# Minibinder design review: a DUF403 domain protein

The target is a DUF403 domain-containing protein from Sulfolobaceae.

Target sequence: MIKSTAYKVYWTGRYLERIENIARFGVYLANNGISIQEMNNILGVKDAFLYISNEFQLLREDIRGFGDEAVMNALSSLETTIYAKRDNLSKYFADILNTIIYLENMVEENLKPQFVSIMPKKQEEIGSQEKIKKS

Starting binder: MSNLKFIVSLFGLLLKEVDYDEDEEFFNKAIKFFFKLVSERAIKSDEEAKKEFEEFVKNNDFTEKQKEILKKALDLFFQ

Predicted complex (target, then binder):
Amino acid sequence: MIKSTAYKVYWTGRYLERIENIARFGVYLANNGISIQEMNNILGVKDAFLYISNEFQLLREDIRGFGDEAVMNALSSLETTIYAKRDNLSKYFADILNTIIYLENMVEENLKPQFVSIMPKKQEEIGSQEKIKKS
Amino acid sequence: MSNLKFIVSLFGLLLKEVDYDEDEEFFNKAIKFFFKLVSERAIKSDEEAKKEFEEFVKNNDFTEKQKEILKKALDLFFQ
Repeated sequence: MIKSTAYKVYWTGRYLERIENIARFGVYLANNGISIQEMNNILGVKDAFLYISNEFQLLREDIRGFGDEAVMNALSSLETTIYAKRDNLSKYFADILNTIIYLENMVEENLKPQFVSIMPKKQEEIGSQEKIKKS
Repeated sequence: MSNLKFIVSLFGLLLKEVDYDEDEEFFNKAIKFFFKLVSERAIKSDEEAKKEFEEFVKNNDFTEKQKEILKKALDLFFQ
């Protein structure tokens, strides 16, 4: 795996975790009748919706460096939930949470083949970090 | 907890502790080994994973620094 891809995988994981954590807390707080203004204060963010969309844009930039079709389709589904109507906060955050968990599963499945050669060569020939080139 | 959360933590550890430009073979060997442990997590005990780790270290000529990094990664795996 080349150095730039390793950083993209790491930061993809960090952005996924940030969005998941906010969505999970958002479900809990919405189910307890907490307003969005109070949620922002509790979560320590200026605007939870803006936070999620900004983190998603960073996620999308990095995940494109290694994501396959299944990952990119899951990412598109997450984008749809992030920009959906927010008239029911519990549903809004729950849809993001469910969709990001699915994306996490697709990322995990995508990463498995990248550590094992899919070519008929021996794995010790991976010496100085040969991966499928994307950039 | 989750397999992906461990994988991300593993990359964080290795990117911090390993000089990639000097030691990319070790970096990739470590990732391959721990990804194998992740894939077997549902069917192997912690004791079996520790035995596989000991064999991995025994079968390779790792430096003492490399062994310290691998032990930190194993500790993350069992969190």

Every structure and outcome here comes from computation, and none has been measured in an assay.

## The binder's first two helices

I31Y is predicted to render the binder far more potent at binding the target. Ile31, on binder helix 2, rests against target Phe115. The tyrosine instead contacts target Met1 and Pro113 and hydrogen bonds to the backbone of target Leu111, plausibly because a ring with a polar tip suits this mix of nonpolar side chains and accessible backbone. The pose shifts too: binder Leu4 reaches target Val107, and binder Lys5 forms a salt bridge with target Glu17. This mutant becomes the incumbent.

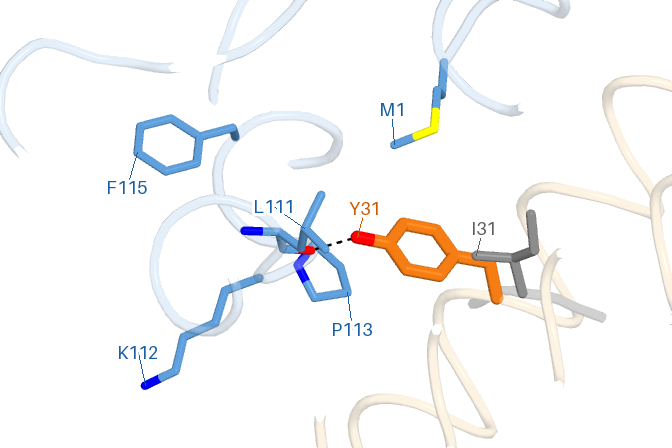
I31Y beside target Met1, Leu111, Pro113 and Phe115, with the old side chain in gray, the new one in orange and target residues in blue. In every panel, a dashed line is a polar contact in that particular model; some don't hold up in repeat predictions, and the text doesn't count them.

L4V, on binder helix 1, sharply weakens predicted affinity. Leu4 lies across target Glu104, Val107 and Glu108, whereas valine keeps only Glu104, and binder Lys5 trades target Glu17 for target Glu20. Both side chains are hydrophobic, so leucine's extra reach seems to matter. The incumbent keeps Leu4.

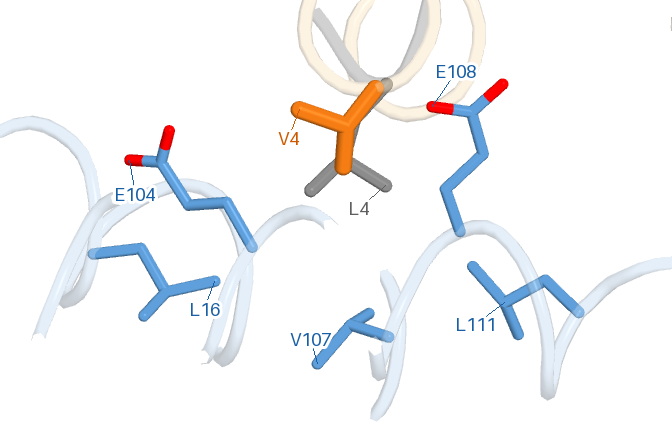
L4V with target Glu104, Val107 and Glu108.

Modelled binding after V8S is worse than the incumbent's. Val8, a turn further along binder helix 1, sits against target Tyr10 and Gly13. Serine keeps the Gly13 contact but exchanges packing on Tyr10 for a hydrogen bond to its backbone. Glycine leaves a hollow in a helix surface, which valine's methyl groups probably fill better than a hydroxyl does. Val8 stays.

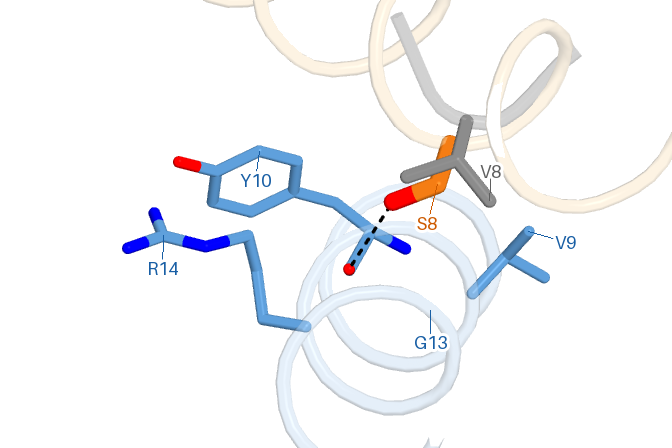
V8S with target Tyr10 and Gly13.

Y31F is expected to make the binder far less potent, and the mutant has no reliable placement on the target. The swap removes only the hydroxyl that bonds to the backbone of target Leu111. That suggests the polar tip helps seat the ring, and that the earlier gain took more than aromatic bulk. Tyr31 is retained.

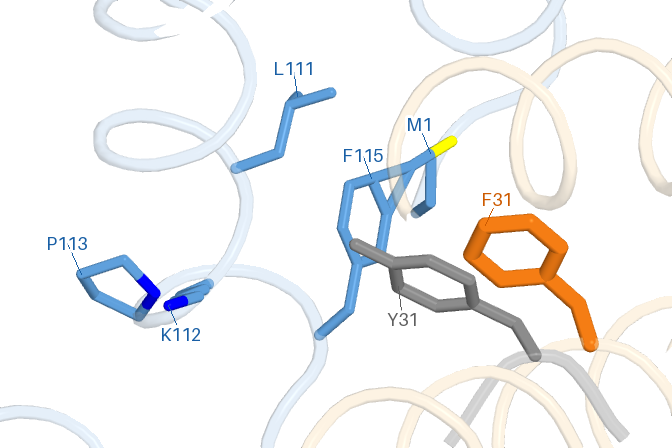
Y31F with target Met1, Leu111 and Pro113.

## The target's N-terminal region and the binder's periphery

N28Y leaves predicted affinity about where it is. Asn28, on binder helix 2, hydrogen bonds to the backbone of target Met1. Tyrosine gives that up and only grazes target Pro113, while binder Tyr31 loses its own contact with Met1. The asparagine's bond appears dispensable, but the swap offers no advantage and is not kept.

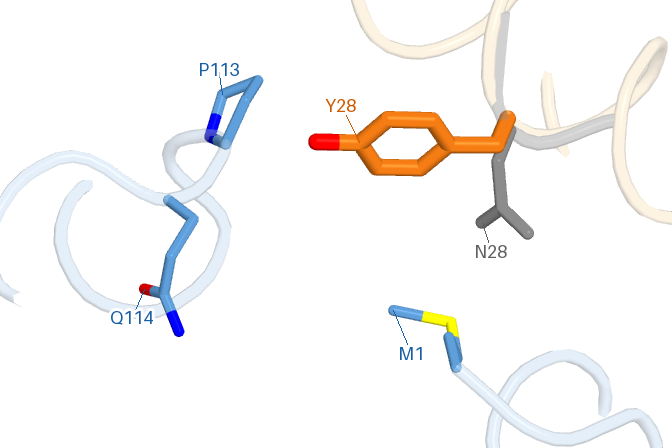
N28Y with target Met1 and Pro113.

After E24K, computed binding falls below the incumbent's. Glu24, on binder helix 2, just brushes target Met1 and Ile2, and lysine makes no lasting contact. The distant salt bridge from binder Lys5 to target Glu17 also disappears. A positive charge may be unwelcome near the target's N-terminus, though contacts this faint cannot establish the cause. Glu24 stays.

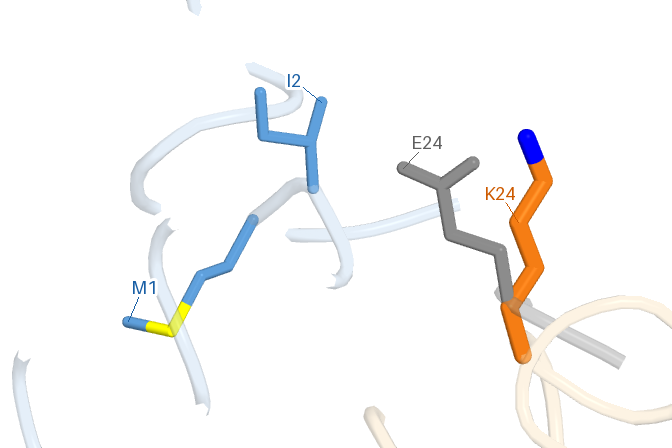
E24K with target Met1 and Ile2.

L15E renders the binder far less potent in the prediction. Leu15, on binder helix 1, covers target Ala6 and Tyr7. Glutamate still touches both and adds target Lys3, without forming a salt bridge. Further off, binder Asn3 loses target Glu108 and binder Leu4 loses target Val107. The likely cost is a charge stripped of water against a largely nonpolar patch. The swap is dropped.

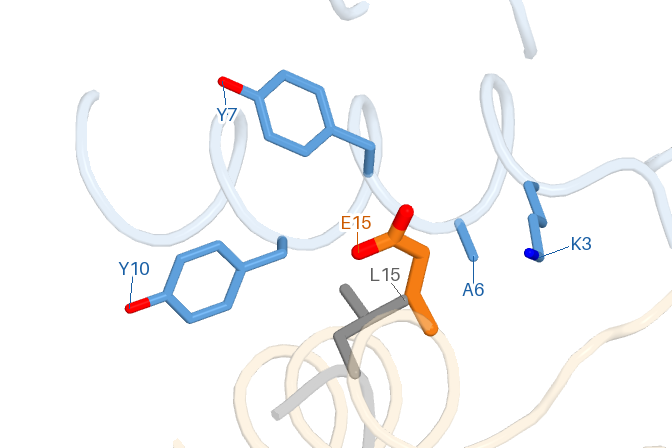
L15E with target Lys3, Ala6 and Tyr7.

Y20S weakens modelled affinity. From the loop after binder helix 1, Tyr20 lies against target Ile2 and Lys3 and hydrogen bonds to the backbone of target Met1. Serine hardly reaches Lys3, although binder Leu15 picks up that contact. Serine also has a hydroxyl, but apparently lacks the length and surface to do either job. Tyr20 remains.

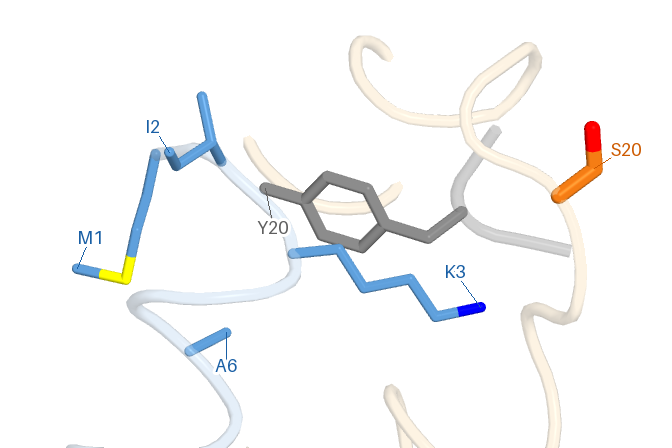
Y20S with target Met1, Ile2 and Lys3.

Predicted binding after K71R is on par with the incumbent's. Neither lysine nor arginine makes a persistent target contact from this position on binder helix 4. A swap that preserves charge away from the interface has little to act on, and Lys71 stays.

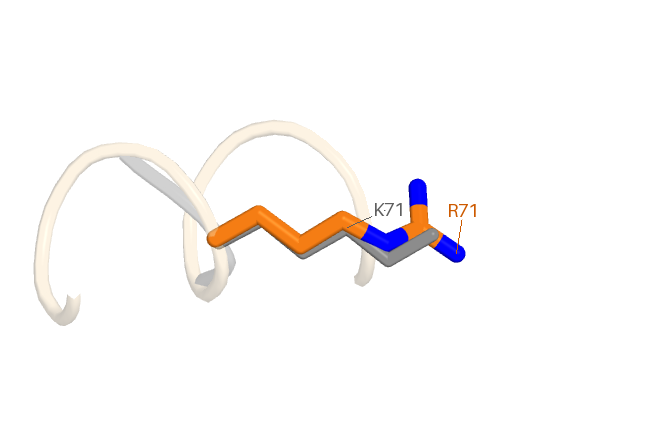
K71R, with no target residue near enough to be drawn.

L15F is predicted to make the binder neither more nor less potent. Phenylalanine keeps leucine's contacts with target Ala6 and Tyr7 and adds target Tyr10. The pose shifts: binder Tyr20 and Tyr31 gain hydrogen bonds to the target backbone, while binder Asn28 loses its bond and binder Lys5 its salt bridge. The patch seems to accept a larger hydrophobe, with gains and losses roughly cancelling. The incumbent is unchanged.

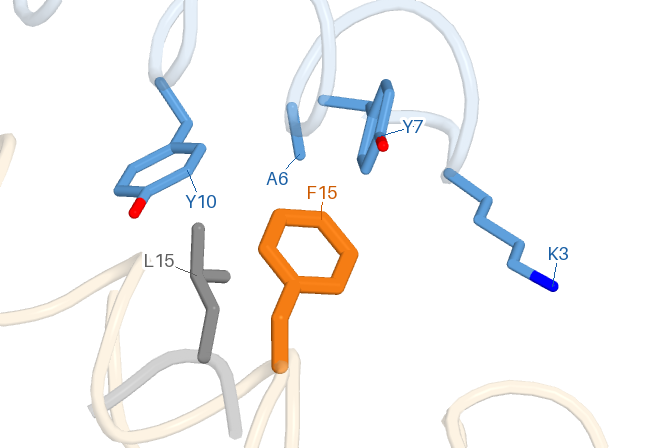
L15F with target Ala6, Tyr7 and Tyr10.

L15M greatly lowers predicted affinity. Methionine contacts target Tyr7 and Tyr10 but leaves target Ala6, and binder Tyr31 comes away from target Pro113. Hydrophobicity alone is evidently insufficient. Branched leucine and flat phenylalanine may cover Ala6 in a way that a slim, flexible chain does not, although the contacts only partly account for so large a drop. Leu15 stays.

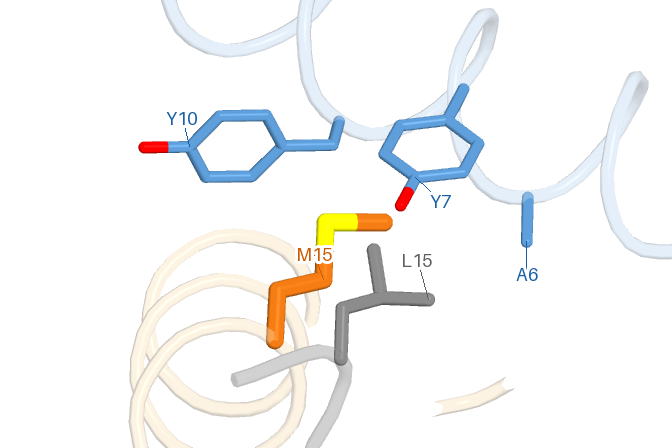
L15M with target Ala6, Tyr7 and Tyr10.

## Binder helix 1 against the two target helices

Computed binding after L4R is far worse than the incumbent's, and the mutant finds no dependable binding position. Arginine might look suited to target Glu104 and Glu108, but leucine packs against those residues and against Val107. The site probably rewards nonpolar fit more than opposite charge, though there are no trustworthy new contacts to confirm it. The swap is discarded.

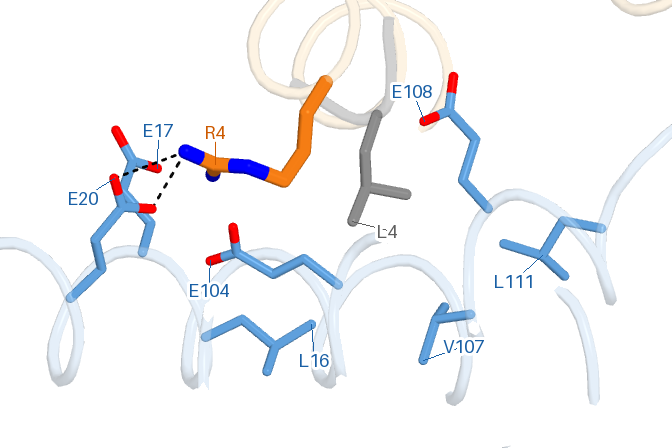
L4R with target Glu104, Val107 and Glu108.

N3A is expected to leave the binder about equally potent. Asn3, near the start of binder helix 1, rests on target Glu108 and hydrogen bonds to it, while alanine makes only glancing contact. A bond at the edge of an interface competes with water, which may be why it is worth so little. The incumbent keeps Asn3.

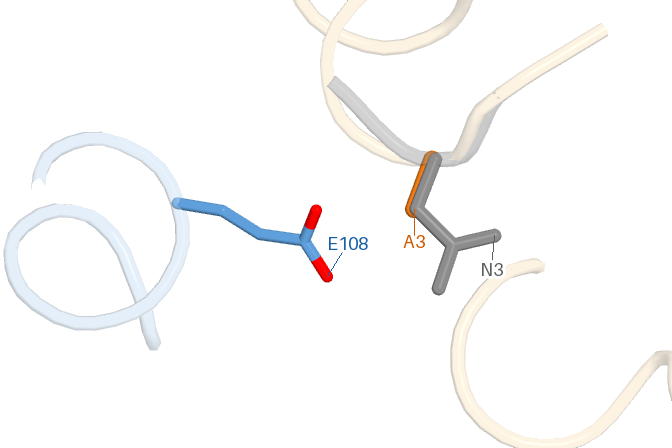
N3A with target Glu108.

L15N weakens predicted affinity. Asparagine stays against target Ala6 and hydrogen bonds to its backbone, but loses target Tyr7, and the salt bridge from binder Lys5 to target Glu17 goes as well. As at binder position 8, a new backbone bond does not seem to repay lost nonpolar packing. Leu15 is retained.

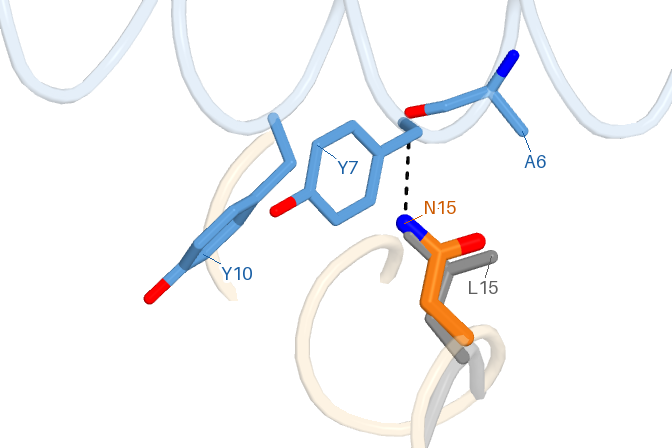
L15N with target Ala6 and Tyr7.

Modelled binding after L4K is far below the incumbent's, with no credible docked arrangement to replace leucine's contacts on target Glu104, Val107 and Glu108. Taken with valine and arginine, this suggests that binder position 4 needs both adequate length and nonpolar character. Leu4 stays.

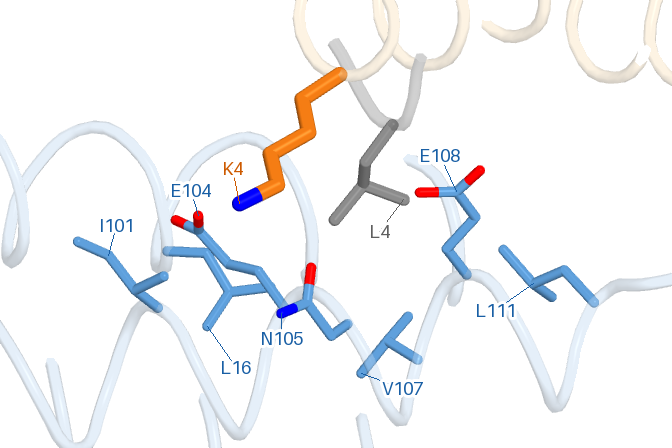
L4K laid onto the earlier design's pose, with target Glu104, Val107 and Glu108.

## Around target Leu111 and Val9

F35M is predicted to render the binder more potent. Phe35, on binder helix 2, contacts target Glu108, Leu111, Lys112 and Pro113, and methionine keeps only Leu111 and Lys112. Binder helix 1 gains contacts, however: Leu4 with target Leu16, Ile7 with target Glu108, and Val8 with target Arg14. Lost are the contact of binder Leu4 with target Val107, the binder Lys5 salt bridge and the bond from binder Tyr31 to target Leu111, so none of these is indispensable here. A flexible side chain may let the neighboring helix settle more comfortably. The mutant, I31Y/F35M, becomes the incumbent.

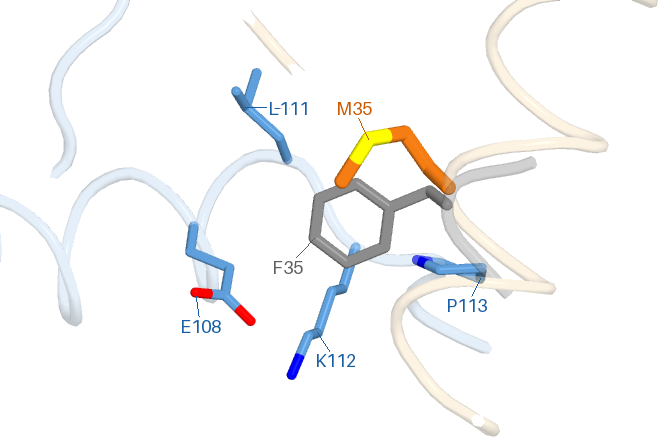
F35M with target Glu108, Leu111, Lys112 and Pro113.

N3K strongly weakens computed affinity. Lysine still lies against target Glu108 and replaces asparagine's hydrogen bond with a salt bridge, while binder Ile7 gains target Leu111. These contacts look favorable and do not explain the result. Positive charge near the start of a helix opposes its dipole, but that is only a possible cause. Asn3 stays.

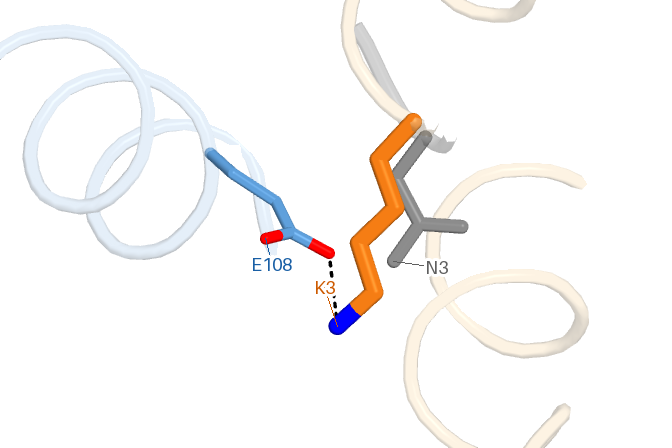
N3K with target Glu108.

Predicted binding after F11L is better than the incumbent's. Phe11, in the middle of binder helix 1, touches target Met1, Ala6, Val9 and Tyr10, while leucine keeps Met1 and Val9. The pose shifts, moving binder Ile7 from target Glu108 to target Leu111 and undoing the recent contacts with target Leu16 and Arg14. A smaller hydrophobe may fit this spot more easily, though the contacts alone would not suggest a gain. The swap is kept.

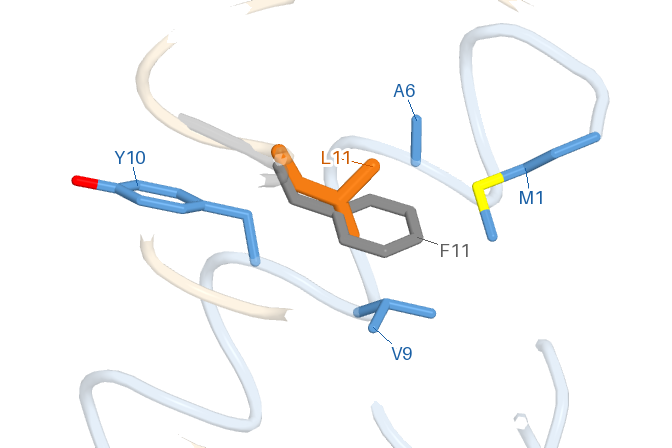
F11L with target Met1, Ala6, Val9 and Tyr10.

## The assembled interface

The best design overall is F11L/I31Y/F35M. It has a confidently modelled interface and is predicted to bind far better than the starting binder.

Final binder: MSNLKFIVSLLGLLLKEVDYDEDEEFFNKAYKFFMKLVSERAIKSDEEAKKEFEEFVKNNDFTEKQKEILKKALDLFFQ

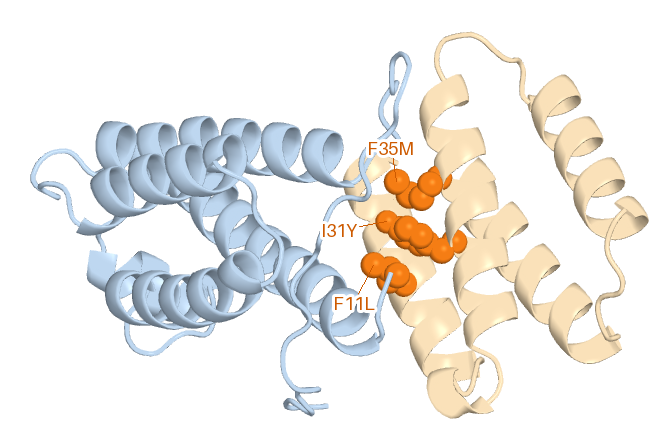
The whole final complex, with the target in pale blue, the binder in pale orange and the side chains changed by F11L/I31Y/F35M as orange spheres.

The predictions favor a binder helix 1 that presents well-fitted nonpolar side chains. Binder Leu4 lies against target Glu104, Val8 against target Tyr10 and Gly13, and Leu11 against target Met1 and Val9. Binder position 15 covers target Ala6, Tyr7 and Tyr10, where leucine and phenylalanine do about equally well. Size is specific to each site: leucine beats phenylalanine at position 11, but valine appears too short at position 4.

Around the target's N-terminus, the predictions favor tyrosine at binder positions 20 and 31. Tyr20 combines packing on target Ile2 and Lys3 with a bond to the backbone of target Met1. Tyr31 ends up against that same methionine and no longer bonds to target Leu111, so the preference for tyrosine is better supported than any one role for its hydroxyl. At binder position 35, facing target Leu111 and Pro113, methionine is preferred to phenylalanine.

The predictions argue against the polar swaps tried at binder positions 8 and 15, methionine at 15, serine at 20 and phenylalanine at 31. They also disfavor lysine at binder positions 3, 4 and 24 and arginine at 4, even where target glutamates lie close by. Binder positions 3 and 28 can give up their hydrogen bonds with little effect. On this target, the shape of the nonpolar fit appears to count for more than added hydrogen bonds or salt bridges.